The target is a Dabb family protein from Spirosoma.

Target sequence: MFVHTVFFWLHHPESQDDHTALRAGLETLKAVTEITTVYIGTPAETRRPVIDHSYDFALTLVFADQAAHDVYQTHPVHLAFVDKCAHLWQRVQIYDAVS

Starting nanobody, numbered sequentially along the chain: EVQLVESGGGLVQPGGSLRLSCAASGRTDTIRGMAWFRQAPGQEREFVAGIRIVLGKTLYADSVRGRFTNSRDNSKNTLYLQMNSLRAEDTAVYYCAAEYFIYNLDEFREEDFDYWGQGTLVTVSS

This is the structural model for those sequences.
């Protein structure tokens, strides 16, 4: 199992229109058949010092293996998501894990 | 897979000009960013200039702004770097790099690039 977790920081975190646009873009990723599980979230209200709540969206994608993840990276749906939405974020942070 | 081939390096006097080329081949439809990096002897590789292909946004390092121009030939998948008013400190091996994702809208970081060329040497010396 390969777990691909992505955190997004928006250029304009105060903009509801930008939040809506990024969420809609993230939802389109559900069409990629190589993905077993999709979670789209925002920071929880937890506030311990170890908790980074500075991001605006969290995306978790579960794949059967790294080969499925690699197909996703250049998949037309993923490329279209980047083309449509990358102007919305300031930066992205990724953590990949295996089980 | 994407292959990158740089050309156009050489010896030039201070104040002179060179134009570097980076020809991309293979799955070039997946590329979303291209950039030039350079590495002088004994130094870390540094960003020079880059372009967000679909967004059309061009970024420059402060040390080259106003002297270097990044451009792309849409029909040939070729990135160009026009280098004017060259200085001794511009002496380096220049590398072309390409990425298929946009990690930072306002910054190109070396670790974000998926594909690299072999480099072309630029020497600025009298």

Every structure and outcome here is computed, with verdicts drawn from a model's assessment of the interface rather than from an experiment.

## Histidine at 32

We begin in the binder's CDR1, with R to H at position 32. This mutant is a much poorer predicted binder. R32 lies against L79 and D83 on a target helix and forms a salt bridge with D83, whereas the mutant has no reliable pose. Histidine is shorter and mostly uncharged, so it probably cannot maintain that bridge.

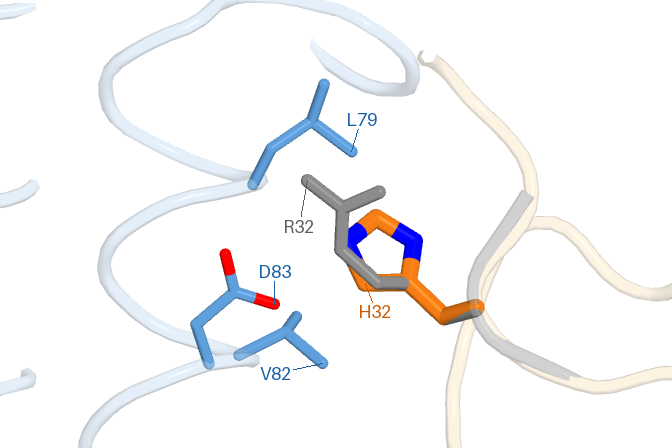
R to H at position 32, overlaid on the earlier pose near L79 and D83, with the old side chain gray, the new one orange and target residues blue. Throughout, dashed lines are the polar contacts of just the one model drawn; the text goes by what most predictions agree on, which may be fewer bonds.

## Positions 32 and 54

Next come R to L at position 32 and, in CDR2, V to T at position 54. The modelled interface deteriorates sharply. Both original residues touch the target's D83, and without them the placement is uncertain. Leucine cannot form a salt bridge, which may be explanation enough, although threonine's share is unknown.

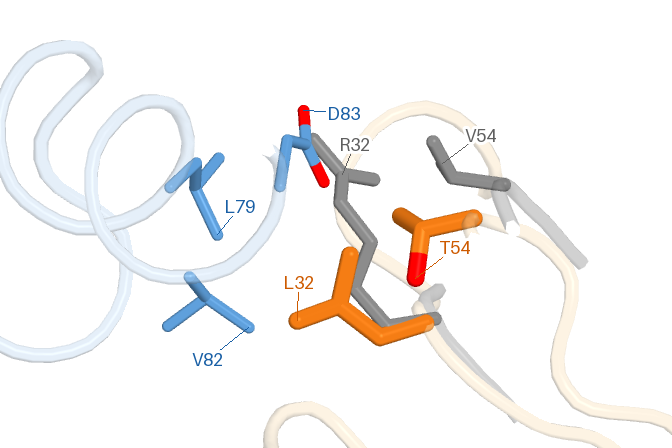
R to L at position 32 and V to T at position 54, overlaid on the earlier pose near L79, V82 and D83.

## Serine at 106

In CDR3, D to S at position 106 is predicted to be deleterious. D106 only grazes the target's H11, yet the mutant cannot be placed with confidence. So faint a contact does not explain the loss.

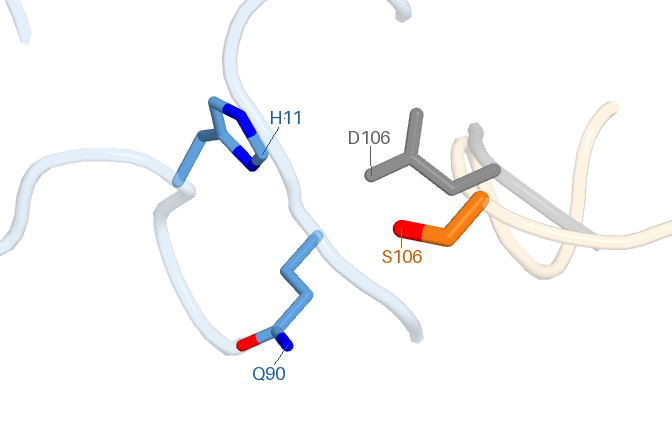
D to S at position 106, near the target's H11 and Q90.

## Positions 32 and 100

With R to Y at position 32 and Y to K at position 100, we expect a far weaker binder. The bridge to the target's D83 is again impossible, the ring that rested on its Q73 is gone, and no convincing pose emerges. A positive charge at 100 apparently does not make up for these changes.

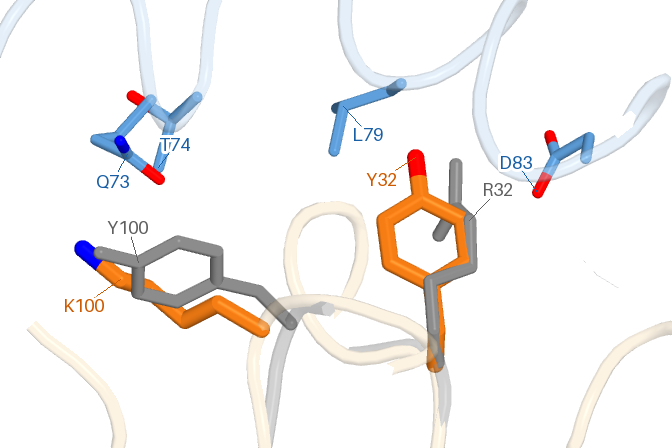
R to Y at position 32 and Y to K at position 100, overlaid on the earlier pose near Q73, T74, L79 and D83.

## Leucine at 102

Now I to L at position 102, in CDR3, which gives a poorer predicted binder. I102 sits against the target's V82 and A86 and makes a backbone hydrogen bond to its W89. With leucine, the pose is unreliable. These side chains are isomers, so shape presumably matters here beyond hydrophobicity.

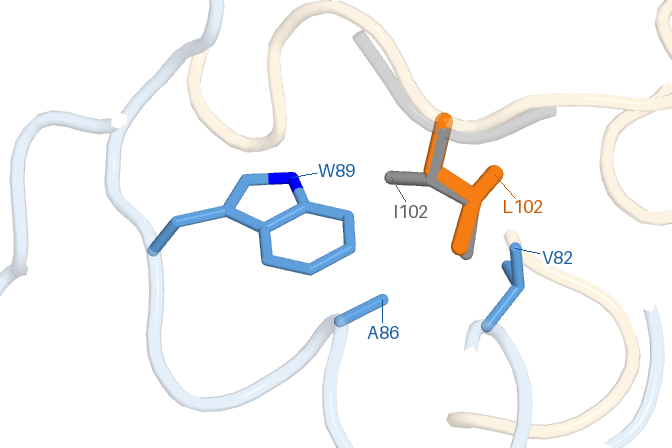
I to L at position 102, beside the target's V82, A86 and W89.

## Threonine at 105

Further along CDR3 we make L to T at position 105, and the modelled interface improves. Leucine leans on the target's H11 and H87. Threonine keeps the main-chain hydrogen bond with Q90, hydrogen-bonds to H11 and the backbone of W89, and nestles against W89. Elsewhere, the binder's L55 picks up the target's H87, and Y100 reaches its T74.

A small side chain with a hydroxyl seems to suit this polar spot. The mutant becomes the working design.

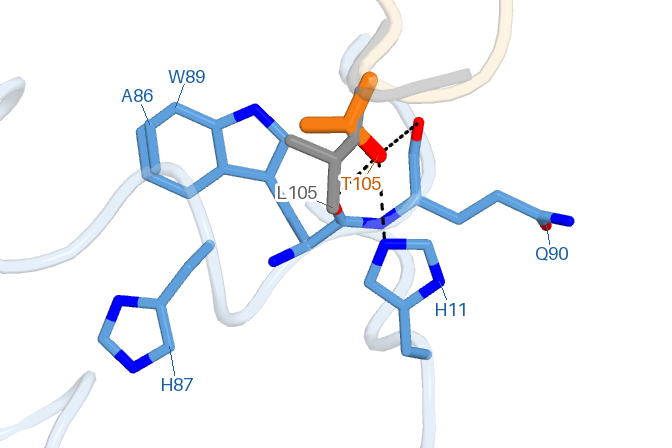
L to T at position 105, among the target's H11, H87, W89 and Q90.

## Positions 103 and 105

Y to W at position 103, together with T to G at position 105, is predicted to destabilize the complex severely. Y103 pairs its backbone with the target's V92 and covers V92 and I94 on that strand. The mutant has no dependable pose. Tryptophan may be too bulky, while glycine removes the hydroxyl and loosens the loop, and we cannot separate these effects.

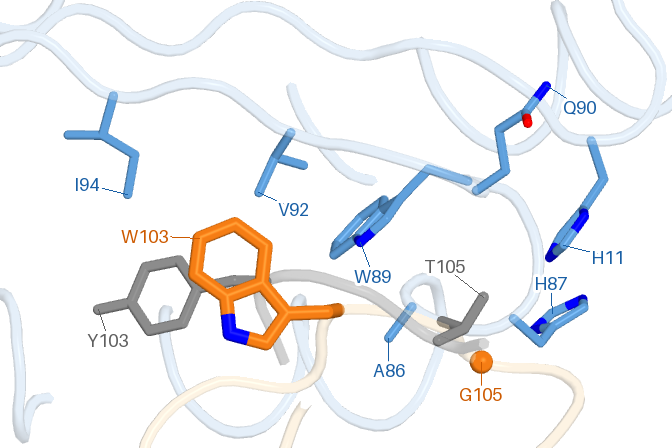
Y to W at position 103 and T to G at position 105, near the target's H11, W89, Q90, V92 and I94.

## Positions 30 and 54

The pair T to A at position 30, in CDR1, and V to Y at position 54 is predicted to be neutral. Alanine still touches the target's T74 and L79, and tyrosine still meets D83. Both sites seem to allow some latitude, unless the effects cancel. We keep the working design.

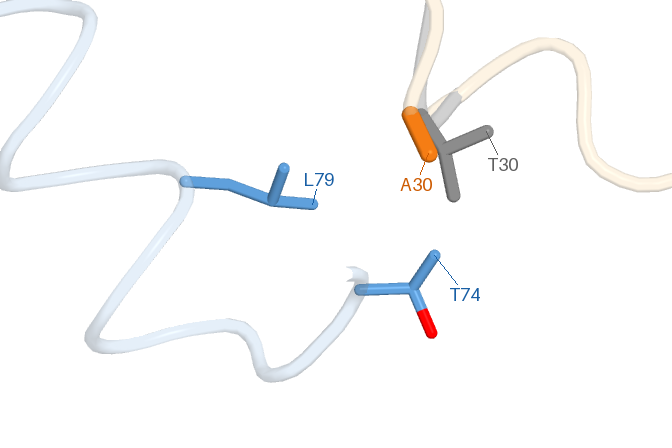
T to A at position 30, beside the target's T74 and L79.

## Positions 101 and 104

Here we combine F to L at position 101 with N to T at position 104, both in CDR3. The result is a much poorer predicted binder, with no trustworthy pose. F101 nests among the target's H78, V82, W89 and V92, while N104 lies along R91. Leucine may fill that largely hydrophobic site less well, but threonine could also contribute.

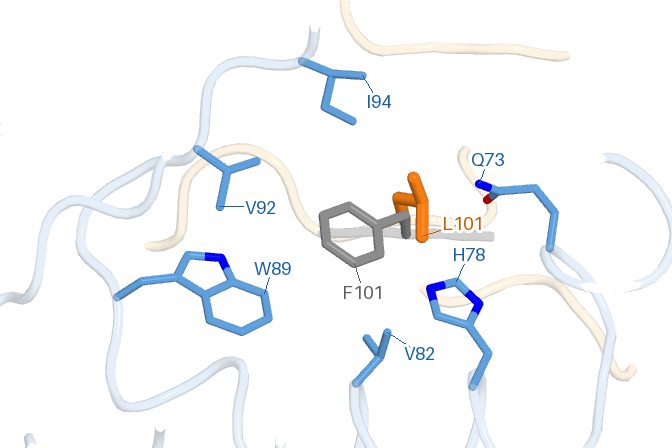
F to L at position 101, among the target's H78, V82, W89 and V92.

## Positions 27 and 101

R to I at position 27, in CDR1, comes with F to Y at position 101. The modelled interface deteriorates greatly, and the placement becomes uncertain. R27 only brushes the target's T74, so suspicion falls on tyrosine's hydroxyl, which may fit badly near V82 and W89. The pairing leaves that unproven.

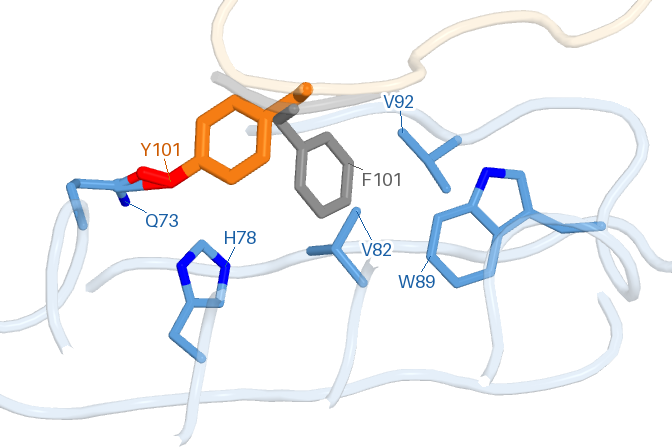
F to Y at position 101, near the target's H78, V82, W89 and V92.

## Positions 27 and 32

Take R to Q at position 27 and R to M at position 32. This mutant is expected to be a far weaker binder, and it finds no clear pose. Methionine is long and flexible like arginine, but offers the target's D83 no charge. That fits the other replacements at 32, though losing R27's light touch on the target's T74 may matter too.

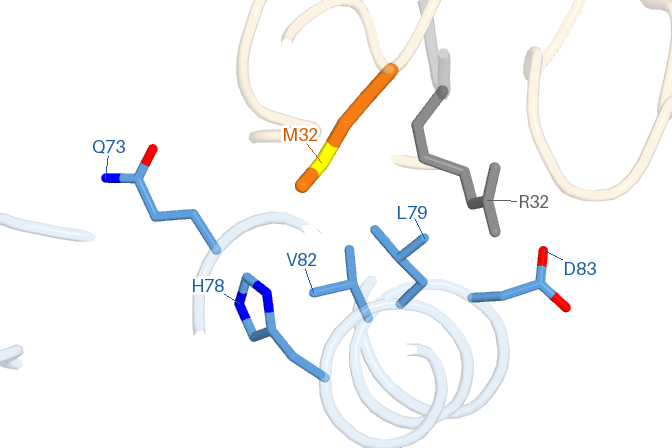
R to M at position 32, near the target's L79, V82 and D83.

## Alanine at 101

On its own, F to A at position 101 is predicted to be deleterious. Where the ring touches the target's H78, V82, W89 and V92, alanine holds no consistent contact. This isolates the phenylalanine, and suggests that filling the site matters.

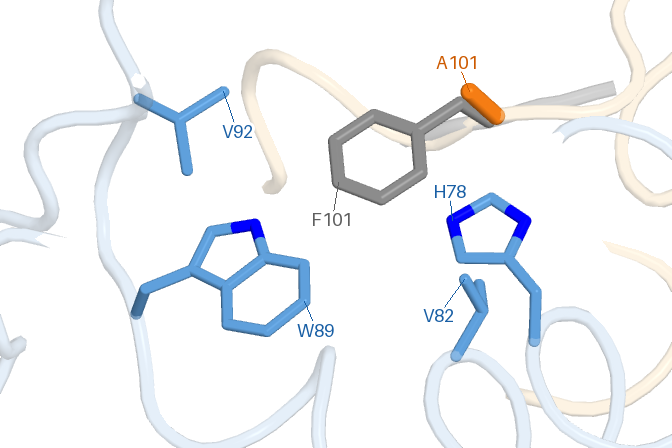
F to A at position 101, facing the target's H78, V82, W89 and V92.

## Arginine at 103

Y to R at position 103 gives a poorer predicted binder. Arginine retains the backbone pairing and side-chain contact with the target's V92, but lets go of I94. The binder's F101 now reaches I94, while its I102 loses the target's V82. A flexible, charged chain probably covers this hydrophobic patch less well than tyrosine does.

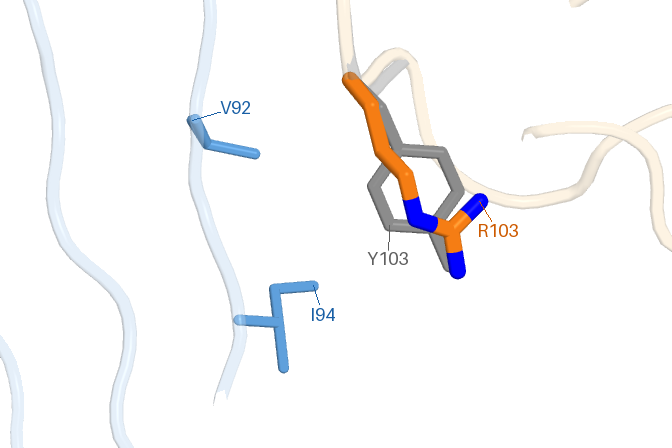
Y to R at position 103, over the target's V92 and I94.

## Positions 100 and 101

Y to L at position 100, with F to R at position 101, is predicted to destabilize the complex greatly. Y100's ring no longer lies on the target's T74, and the pose is in doubt. Placing a charge near the target's V82 and V92 is likely costly, though neither replacement is tested alone.

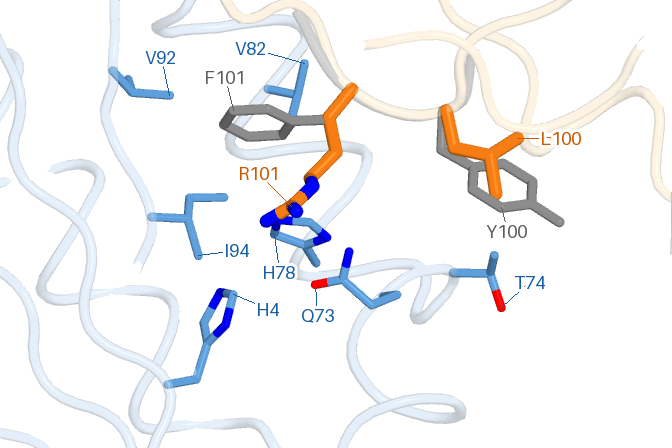
Y to L at position 100 and F to R at position 101, overlaid on the earlier pose near T74, H78, V82 and V92.

## Positions 30 and 54 again

This time we make T to I at position 30 and V to A at position 54, and the mutant is a better predicted binder. The target partners are unchanged: T74 and L79 for residue 30, and D83 for residue 54. Isoleucine may cover L79 more fully, or alanine may sit more easily beside D83, but the contacts do not decide it. Both enter the working design.

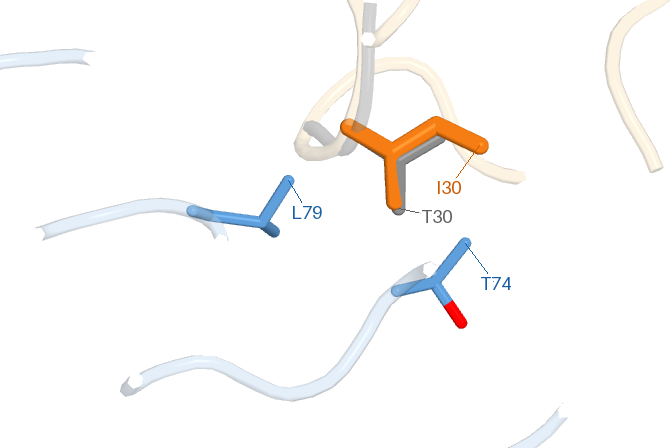
T to I at position 30, against the target's T74 and L79.

## Positions 102 and 106

I to F at position 102, with D to V at position 106, is predicted to be beneficial. Phenylalanine preserves the contacts with the target's V82 and A86 and the backbone bond to W89, perhaps laying a broader face on the helix. Valine gives up the hydrogen bond that D106 now makes to the target's Q90, and only skims H11 and Q90. We carry both forward, although this mutant cannot apportion the credit.

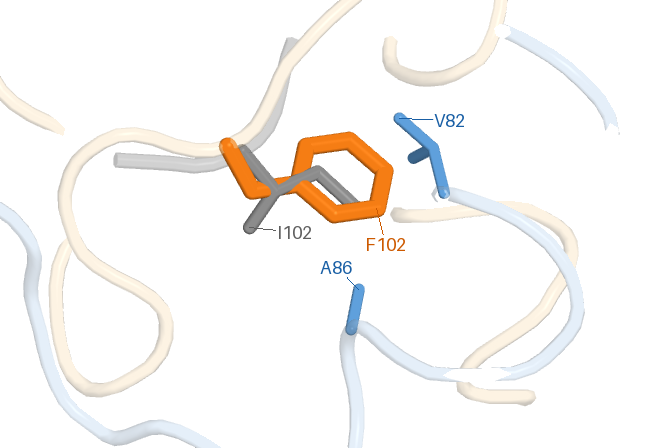
I to F at position 102, against the target's V82 and A86.

## Leucine at 54

With A to L at position 54, we expect a weaker binder. Leucine still touches the target's D83, but the binder's R27 loses a hydrogen bond to the target's T74, hinting at a shifted fit. Bulk alone is a poor explanation, since tyrosine was tolerated here alongside A30.

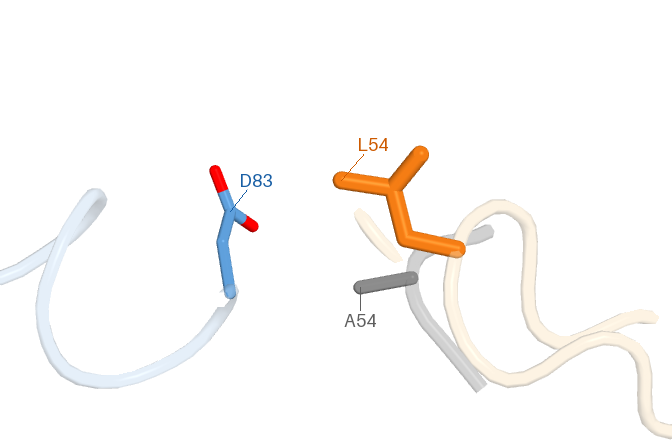
A to L at position 54, beside the target's D83.

## Positions 55 and 102

We now make L to F at position 55, in CDR2, and F to P at position 102. The modelled interface deteriorates. Residue 55 still meets the target's A86 and H87, and residue 102 keeps its partners. However, the binder's I30 slips off the target's L79, and A54 off D83. Either the larger ring or the rigid proline might tilt the binder.

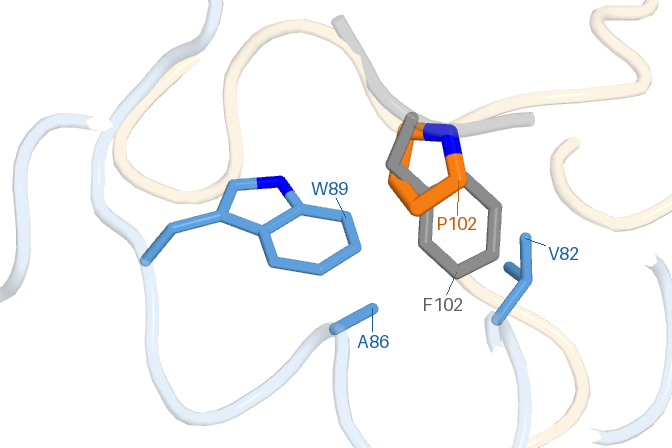
F to P at position 102, near the target's V82, A86 and W89.

## Aspartate at 106

V to D at position 106, a reversion, is predicted to be neutral. Aspartate regains its hydrogen bond to the target's Q90, and the binder's Y100 picks up the target's L79, without a net benefit. This points to F102 as the source of the earlier paired gain. The working design keeps valine.

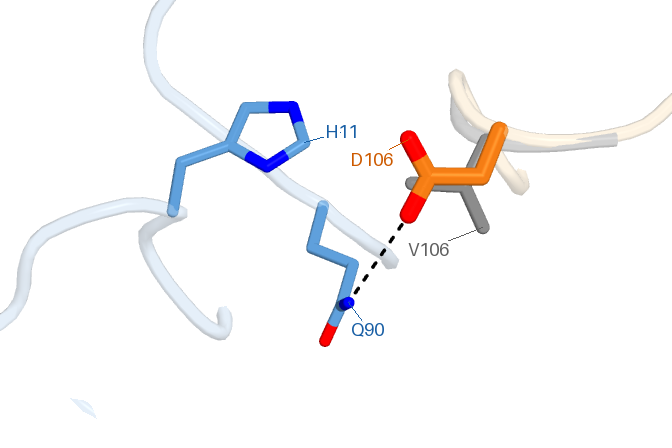
V to D at position 106, near the target's H11 and Q90.

The best design overall therefore carries I30, A54, F102, T105 and V106. It is a far better predicted binder than the start, and its interface is modelled with confidence.

Final sequence: EVQLVESGGGLVQPGGSLRLSCAASGRTDIIRGMAWFRQAPGQEREFVAGIRIALGKTLYADSVRGRFTNSRDNSKNTLYLQMNSLRAEDTAVYYCAAEYFFYNTVEFREEDFDYWGQGTLVTVSS

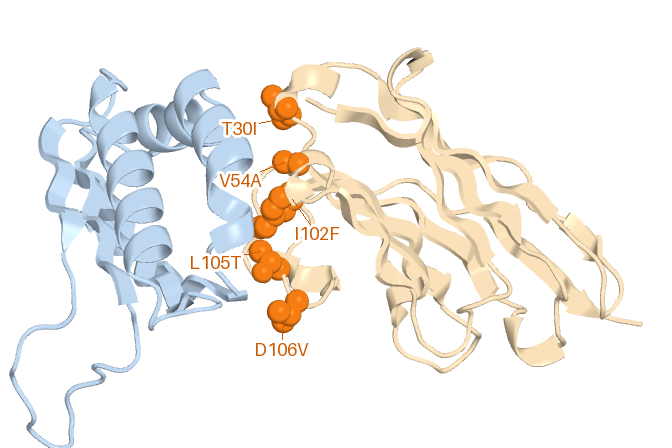
The final complex, with the target pale blue, the binder pale orange and side chains that differ from the start as orange spheres.

So what does this target want? The predictions favor arginine at binder position 32, paired with the target's D83, and phenylalanine at 101, among its H78, V82 and W89. They favor another phenylalanine at 102, over the target's V82 and A86, and tyrosine at 103, covering V92 and I94. At 105 they prefer a small polar threonine, bonding to the target's H11 and W89, with CDR3's backbone bonds to Q90 and V92 intact. At the margins, I30 and A54 do well together, and 106 accepts valine or aspartate.

They argue against replacing R32, shrinking F101, charging position 103, and using leucine at 54 or 102 or serine at 106.